# Fitting a nanobody to a KOW domain-containing protein

How does a binder grip a surface where greasy side chains sit among charges of both signs? Covering the nonpolar patches is useful, but any charge buried along the way needs a partner. That is the problem posed by our target, a KOW domain-containing protein from Anaerolineae. All structures and binding changes here are a model's predictions, not observations.

Target sequence: MSTYTPQVGDVIKMRSWHGIVLDIFRSDANKTVLQVQTVRNIFRKLGPELIEVDLAPEHIAPATLEDLHREIALHREMQENALQQFISQAAESSTLSVSEKVLEV

Starting nanobody: QVQLQESGGGLVQAGGSLRLSCAASGRTSSIDFVGWFRQAPGKEREFVAAIAWSGDSSYDADSVKGRFAISRDNAKNTVYLQMNSLKPEDTAVYYCAANDDGVVSLTDFGWGYWGQGTQVTVSS

Predicted starting complex, target first:
């Protein structure tokens, strides 16, 4: 049984991804719903998620600002690596093509 | 790696019932939750219900509480949505969704796998 009770302002971990609790609600069924701004959604340019946590409370754990910074750095590194790979492919021999790759919109 | 196929939609009179099915295939061992969303014409896709892949617990949106029930058949890798006391306001395309993120998101962009949808039409 989890002993962690989320509070507004907490940094939390949901498996390998992290967020900040912006608000907490109770549903009519007395279920806990968190409004969470996740790191991944910042990079997706998406807003906060509403997450019901009572179905699997063991999946929610406290985390630190250092954990948030680490995930942010990971996303920045992945974006930089993807850009460098793209640039490298464009700079190589013109006889190579990017057939079968799906370009992201 | 997870494929979802909805079935069971159709036309029904107000007050009637339907049972939707969502058959999961592929890497079903990675699924944490299965949920149902719906989208009426001109509206945003909205959360309806979710169930843990274990089948131990579920959560229904307030708008359908007491009328809809989500359940799972482990032997068939299939999740069901029993819809009772249907109202014209329940008319929508119903989508099955799954995730492997470990949480239940009430927002559609929190779900990674989607079916193609099944139309439910409730006539007055």

Numbering runs sequentially along each chain, not by an antibody scheme. The binder's CDR3 pairs backbone to backbone with the target strand carrying Leu50 and Glu52, while CDR1 and CDR2 meet target Leu55. Each round mutates the parent sequence, meaning the best design so far.

## Round 1: Val104→Trp

Problem: How does the Val104→Trp variant stack up against the parent sequence on predicted binding?

Solution: Far behind it. The binder's Val104, in CDR3, shares a backbone hydrogen bond with target Glu52 and rests against Glu52 and Leu55. With tryptophan, no reliable complex emerges. The indole is probably too bulky where the backbones meet.

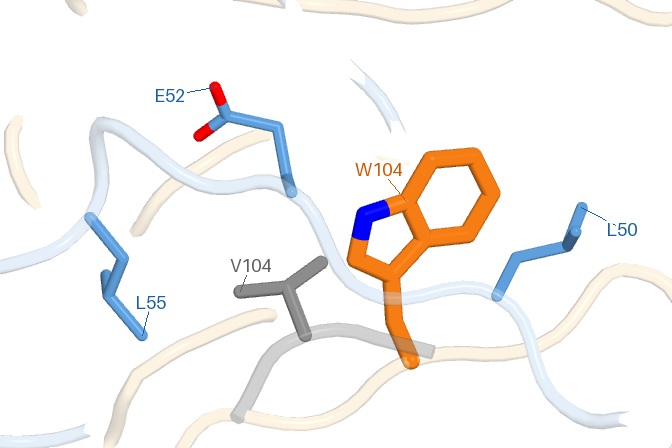
Val104→Trp beside target Leu50, Glu52 and Leu55, with the old side chain gray, the new one orange and target residues blue. The close-ups each come from a single predicted structure, whose polar contacts are dashed; the text follows the consensus of the predictions, so the two can differ.

## Round 2: Tyr59→Phe

Problem: Is the Tyr59→Phe variant predicted to bind more strongly?

Solution: No, it appears to bind much more weakly. Tyr59, in CDR2, lies against target Lys31, Glu52 and Leu55. Removing only its hydroxyl leaves the placement uncertain, a loss these contacts do not explain.

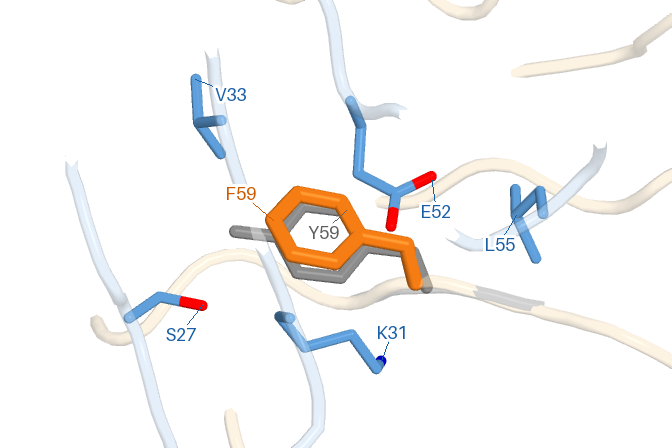
Tyr59→Phe with target Lys31, Glu52 and Leu55.

## Round 3: Ser105→Arg

Problem: What is Ser105→Arg likely to do to binding?

Solution: Likely diminish it sharply. Ser105, in CDR3, hydrogen-bonds to target Glu49, and the variant finds no convincing fit. Arginine could pair with that glutamate, but nearby target Arg40 may repel it.

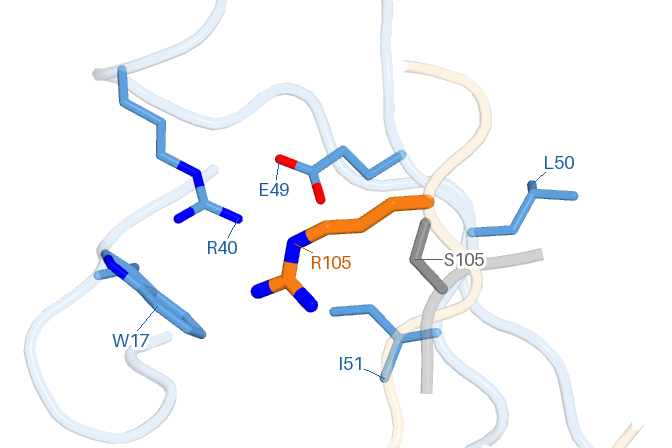
Ser105→Arg with target Trp17, Arg40 and Glu49.

## Round 4: Thr107→Ile

Problem: What does Thr107→Ile do to predicted affinity?

Solution: It lowers it greatly. Thr107, in CDR3, only grazes target Glu49 and Leu50, yet the variant cannot be placed reliably. Losing a hydroxyl beside a carboxylate may matter, though such light contact explains little.

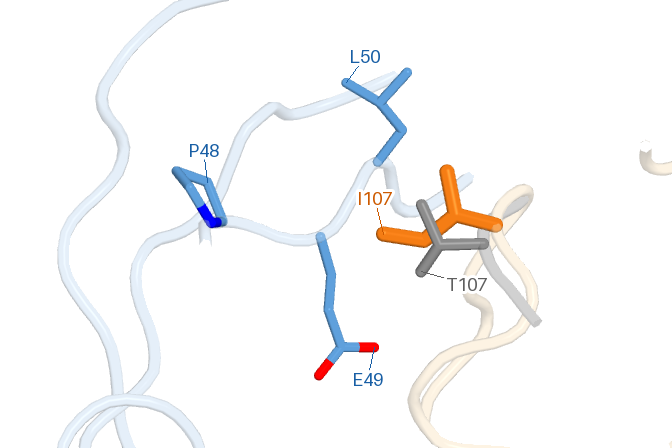
Thr107→Ile laid onto the earlier design's pose, near target Glu49 and Leu50.

## Round 5: Tyr59→Val

Problem: Can you tell me what Tyr59→Val does to computed affinity?

Solution: It raises it, and this variant becomes the parent sequence. Of tyrosine's three target partners, valine keeps only Lys31 here. Meanwhile the binder's Thr107 settles against target Glu49 and hydrogen-bonds to the Leu50 backbone. A smaller side chain may let CDR3 seat better, and the ring appears dispensable.

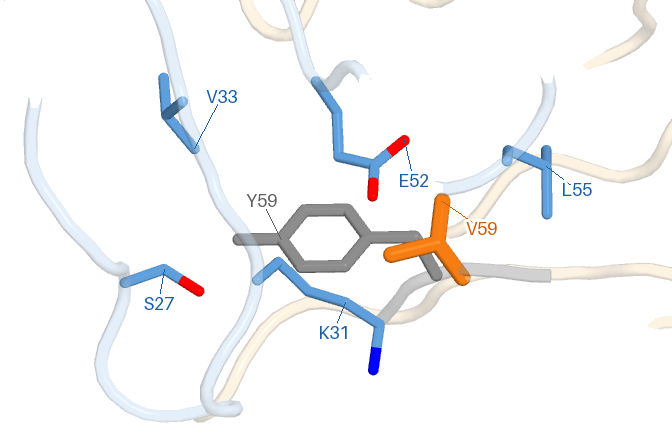
Tyr59→Val with target Lys31, Glu52 and Leu55.

## Round 6: Ser105→Lys

Problem: How does Ser105→Lys compare with the parent sequence on modelled binding?

Solution: It falls far behind. Serine now hydrogen-bonds to both target Glu49 and the Leu50 backbone, whereas lysine yields no dependable complex. As with arginine, a positive charge near target Arg40 is the suspect.

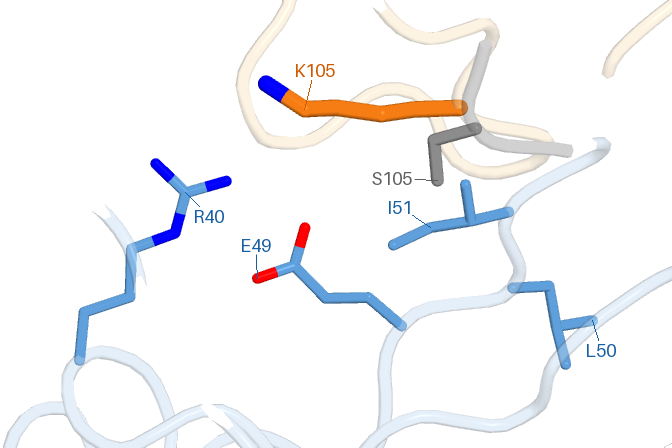
Ser105→Lys with target Arg40, Glu49 and Leu50.

## Round 7: Phe33→Tyr

Problem: Is the Phe33→Tyr variant predicted to bind more strongly?

Solution: No, much more weakly. Phe33, in CDR1, leans on target Leu55, and with tyrosine the binding mode is unresolved. The added hydroxyl may be crowded or lack a partner on this nonpolar patch.

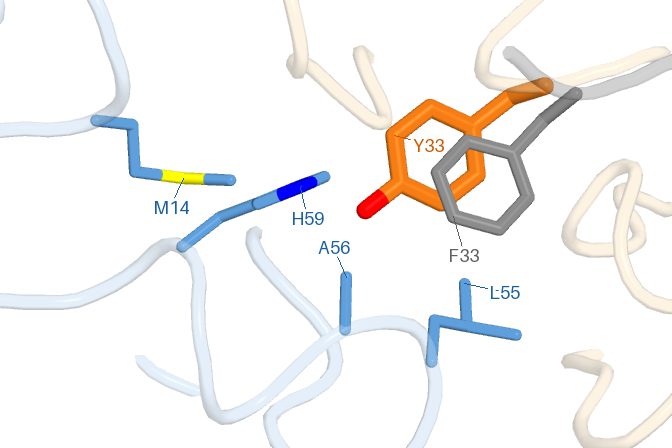
Phe33→Tyr with target Met14, Leu55 and His59.

## Round 8: Phe33→Leu

Problem: What is Phe33→Leu likely to do to binding?

Solution: Likely weaken it severely. Leucine is also hydrophobic, but no trustworthy arrangement replaces the ring's contact with target Leu55. Shape seems to matter as well as greasiness.

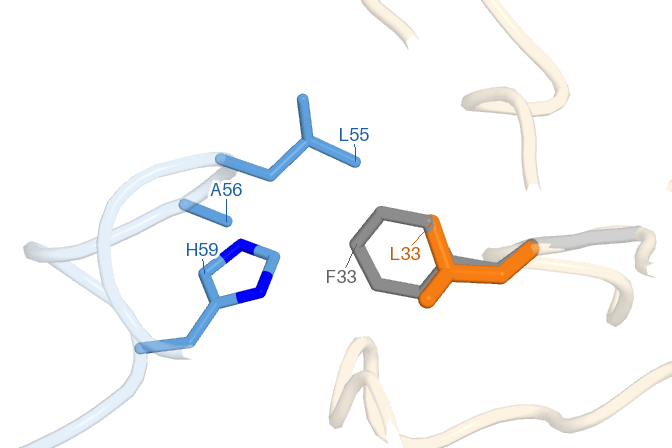
Phe33→Leu laid onto the earlier design's pose, near target Leu55, Ala56 and His59.

## Round 9: Ser105→Tyr

Problem: What does Ser105→Tyr do to predicted affinity?

Solution: It raises it, so Tyr105 joins Val59 in the parent sequence. Serine's hydrogen bonds to target Glu49 and Leu50 give way to tyrosine's with Trp17 and Arg40, while the ring lies against Glu49 and Ile51. A neutral ring with a polar tip plausibly suits this mixed surface.

The binder's Asp100, Asp101 and Thr107 also gain hydrogen bonds to target Arg15, Ser16 and Glu49, respectively, although Asp101 stops resting on target Trp17.

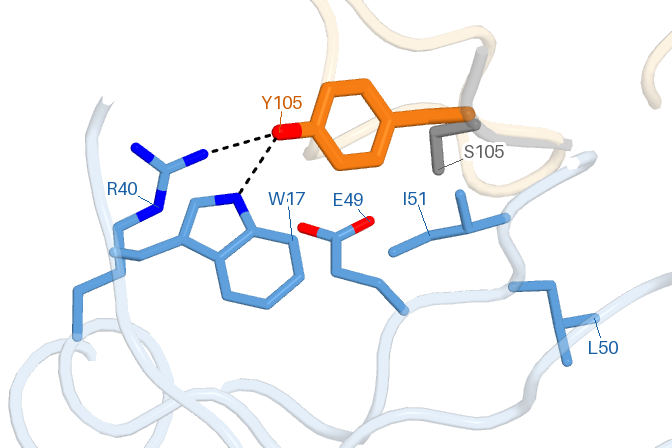
Ser105→Tyr with target Trp17, Arg40, Glu49 and Ile51.

## Round 10: Phe109→Ile

Problem: Can you tell me what Phe109→Ile does to computed affinity?

Solution: It lowers it. Phe109, in CDR3, spans target Leu46, Gly47, Pro48 and Glu49, and its backbone hydrogen-bonds to Arg44. Isoleucine retains only Leu46, and the binder's Thr107 loses its hold on target Leu50. The shorter side chain probably cannot cover this loop.

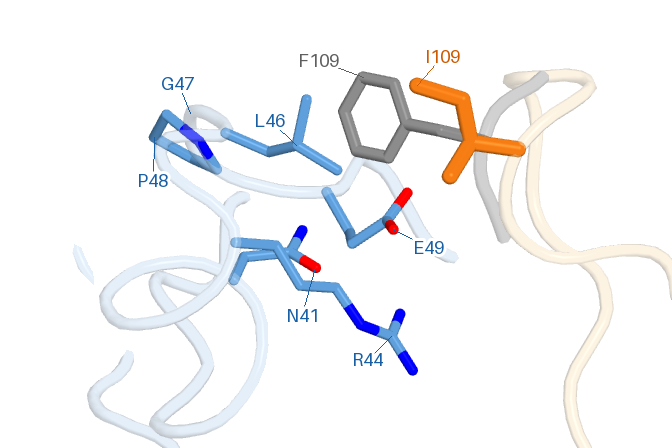
Phe109→Ile with target Arg44, Leu46, Pro48 and Glu49.

## Round 11: Phe33→Glu

Problem: How does Phe33→Glu stack up against the parent sequence on predicted binding?

Solution: Far behind it, with no settled docking geometry. A carboxylate is presumably a poor substitute for a ring against target Leu55.

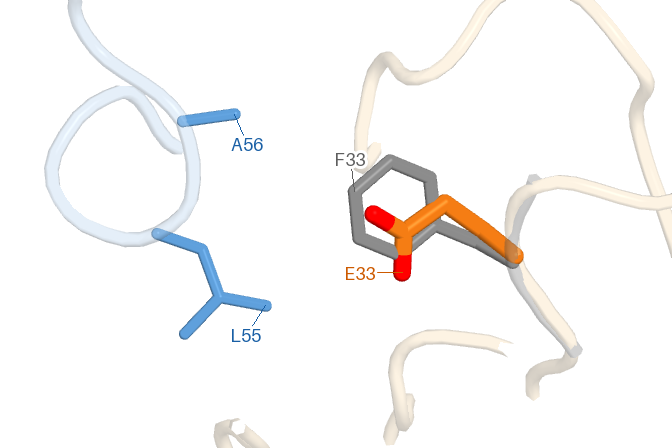
Phe33→Glu laid onto the earlier design's pose, near target Leu55 and Ala56.

## Round 12: Gly55→Lys

Problem: Is the Gly55→Lys variant predicted to bind more strongly?

Solution: Yes, it appears to, and the mutation is carried forward. The binder's Gly55, in CDR2, has no lasting target contact, but lysine reaches target Glu58 to form a salt bridge. Binder Val103 and Tyr105 also gain packing with target Trp17, and Val104 with target Leu55. The new charge pair may steady the whole interface.

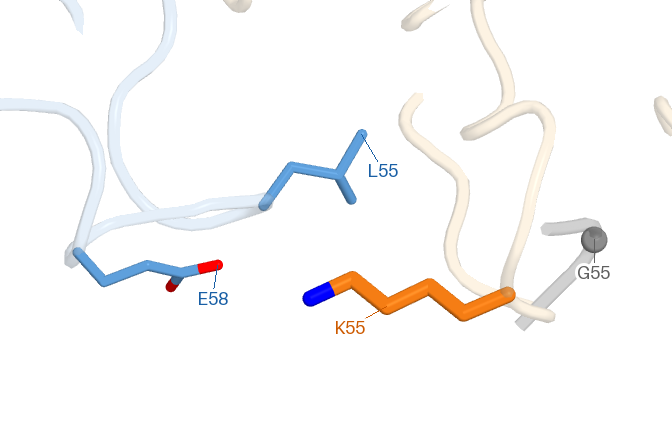
Gly55→Lys near target Leu55 and Glu58, with the old binder laid onto the new pose.

## Round 13: Phe109→Pro

Problem: What is Phe109→Pro likely to do to binding?

Solution: Likely diminish it. Proline still touches target Leu46 and Glu49 but, like isoleucine, loses Pro48 and the hydrogen bond to Arg44. Binder Tyr105 no longer packs against target Trp17. A new backbone hydrogen bond from binder Gly110 to target Glu49 apparently cannot compensate.

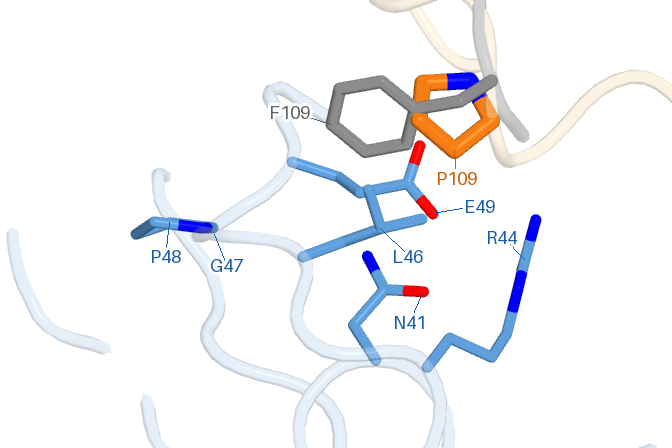
Phe109→Pro with target Arg44, Leu46, Pro48 and Glu49.

## Round 14: Ser57→Ile

Problem: What does Ser57→Ile do to predicted affinity?

Solution: It lowers it. Both side chains touch target Leu55 from CDR2, but with isoleucine the three packing contacts gained in round 12 vanish. Binder Asp62 also approaches the like-charged target Asp28. The extra bulk may nudge the binder out of position.

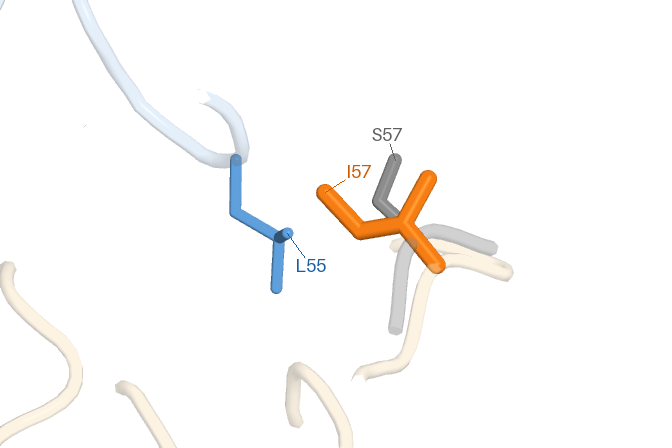
Ser57→Ile beside target Leu55.

## Round 15: Tyr105→Arg

Problem: Can you tell me what Tyr105→Arg does to computed affinity?

Solution: It lowers it sharply. Arginine forms a salt bridge with target Glu49, but sits close to Arg40 and gives up tyrosine's two hydrogen bonds and its Ile51 contact. Binder Asp101 and Thr107 each lose a hydrogen bond too. This supports our suspicion about positive charge here.

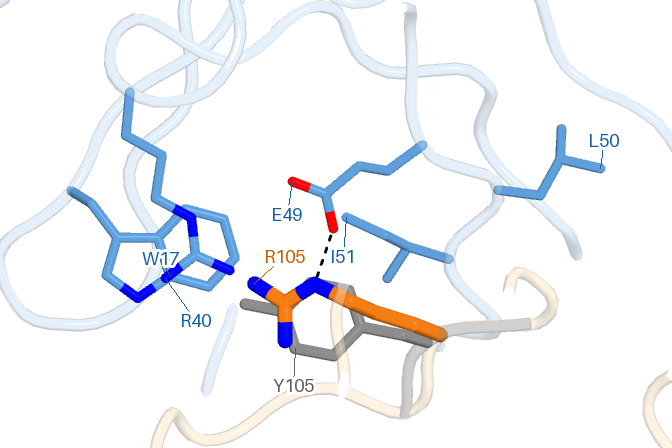
Tyr105→Arg with target Trp17, Arg40, Glu49 and Ile51.

## Round 16: Leu106→Met

Problem: How does Leu106→Met compare with the parent sequence on modelled binding?

Solution: Roughly level, so leucine stays. Either CDR3 residue nestles against target Val33 and Leu50 and keeps the backbone hydrogen bond to Leu50. Similar size and hydrophobicity seem sufficient.

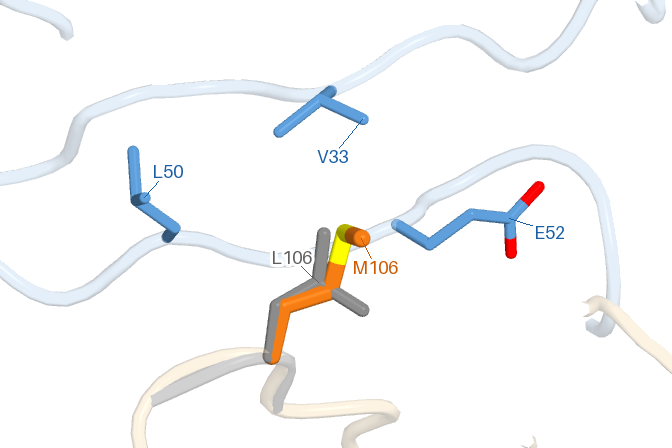
Leu106→Met with target Val33, Leu50 and Glu52.

## Round 17: Ser57→Tyr

Problem: Is the Ser57→Tyr variant predicted to bind more strongly?

Solution: No, far more weakly. Tyrosine keeps the target Leu55 contact and adds a hydrogen bond to Glu52. However, binder Val59, Asp60 and Asp62 all let go of target Lys31, and Asp62 again nears target Asp28. As with isoleucine, bulk seems to displace other contacts.

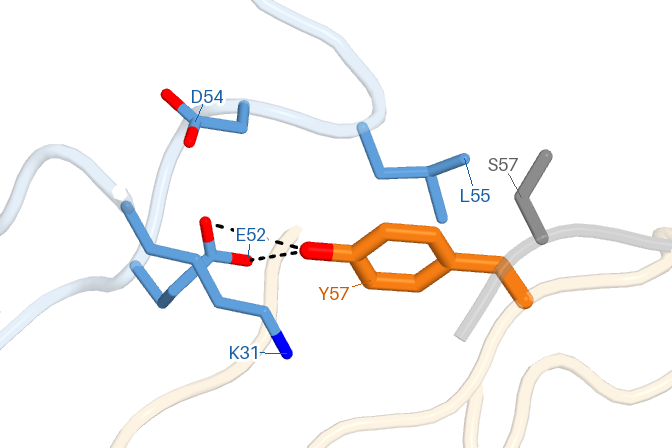
Ser57→Tyr with target Lys31, Glu52 and Leu55.

## Round 18: Gly110→Asp

Problem: What is Gly110→Asp likely to do to binding?

Solution: Likely diminish it greatly. Gly110, in CDR3, merely brushes target Glu49. Aspartate forms salt bridges with target Arg40 and Arg44 but presses against the like-charged Glu49. Binder Thr107 loses its hydrogen bond to that glutamate, and Val103 and Tyr105 their packing with target Trp17. These costs apparently outweigh the bridges.

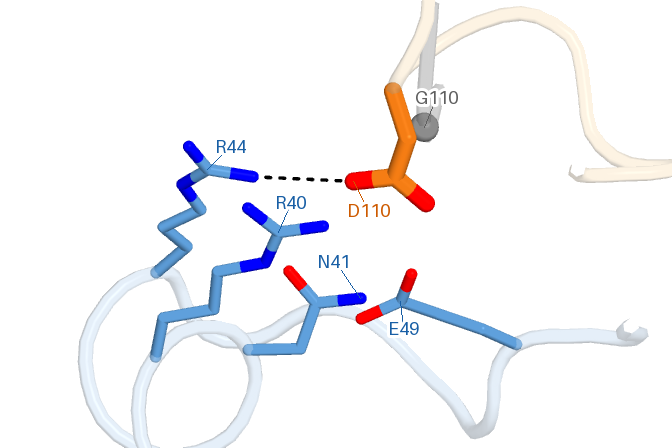
Gly110→Asp with target Arg40, Arg44 and Glu49.

## What this target wants

The best design carries Gly55→Lys/Tyr59→Val/Ser105→Tyr. It is predicted to bind far better than the starting nanobody, with a confidently modelled interface.

Final sequence: QVQLQESGGGLVQAGGSLRLSCAASGRTSSIDFVGWFRQAPGKEREFVAAIAWSKDSSVDADSVKGRFAISRDNAKNTVYLQMNSLKPEDTAVYYCAANDDGVVYLTDFGWGYWGQGTQVTVSS

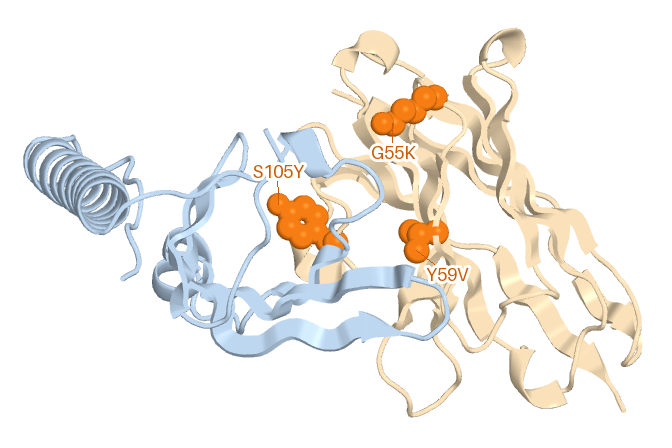
The whole final complex, with the target pale blue, the binder pale orange and side chains that differ from the start as orange spheres.

The predictions favor an interface centered on CDR3. Binder Val104 and a medium-sized hydrophobic residue at 106 pair with the target strand, while Val103 covers target Met14, Trp17 and Ile51. Tyr105 and Thr107 supply neutral hydrogen-bonding groups, and Phe109 spreads over the target's Leu46 loop.

Around target Leu55, they favor phenylalanine at binder position 33, a small serine at 57 and a compact valine at 59. Binder Lys55 pairs with target Glu58, and binder Asp32, Asp62 and Asp101 with target Arg15, Lys31 and Arg40, respectively.

They disfavor added bulk at binder positions 57 and 104, isoleucine at 107, and every tested replacement of Phe33 or Phe109. They also disfavor positive charge at 105 and aspartate at 110. Target Arg40 and Glu49 both border those positions, so a charge that attracts one risks repelling the other.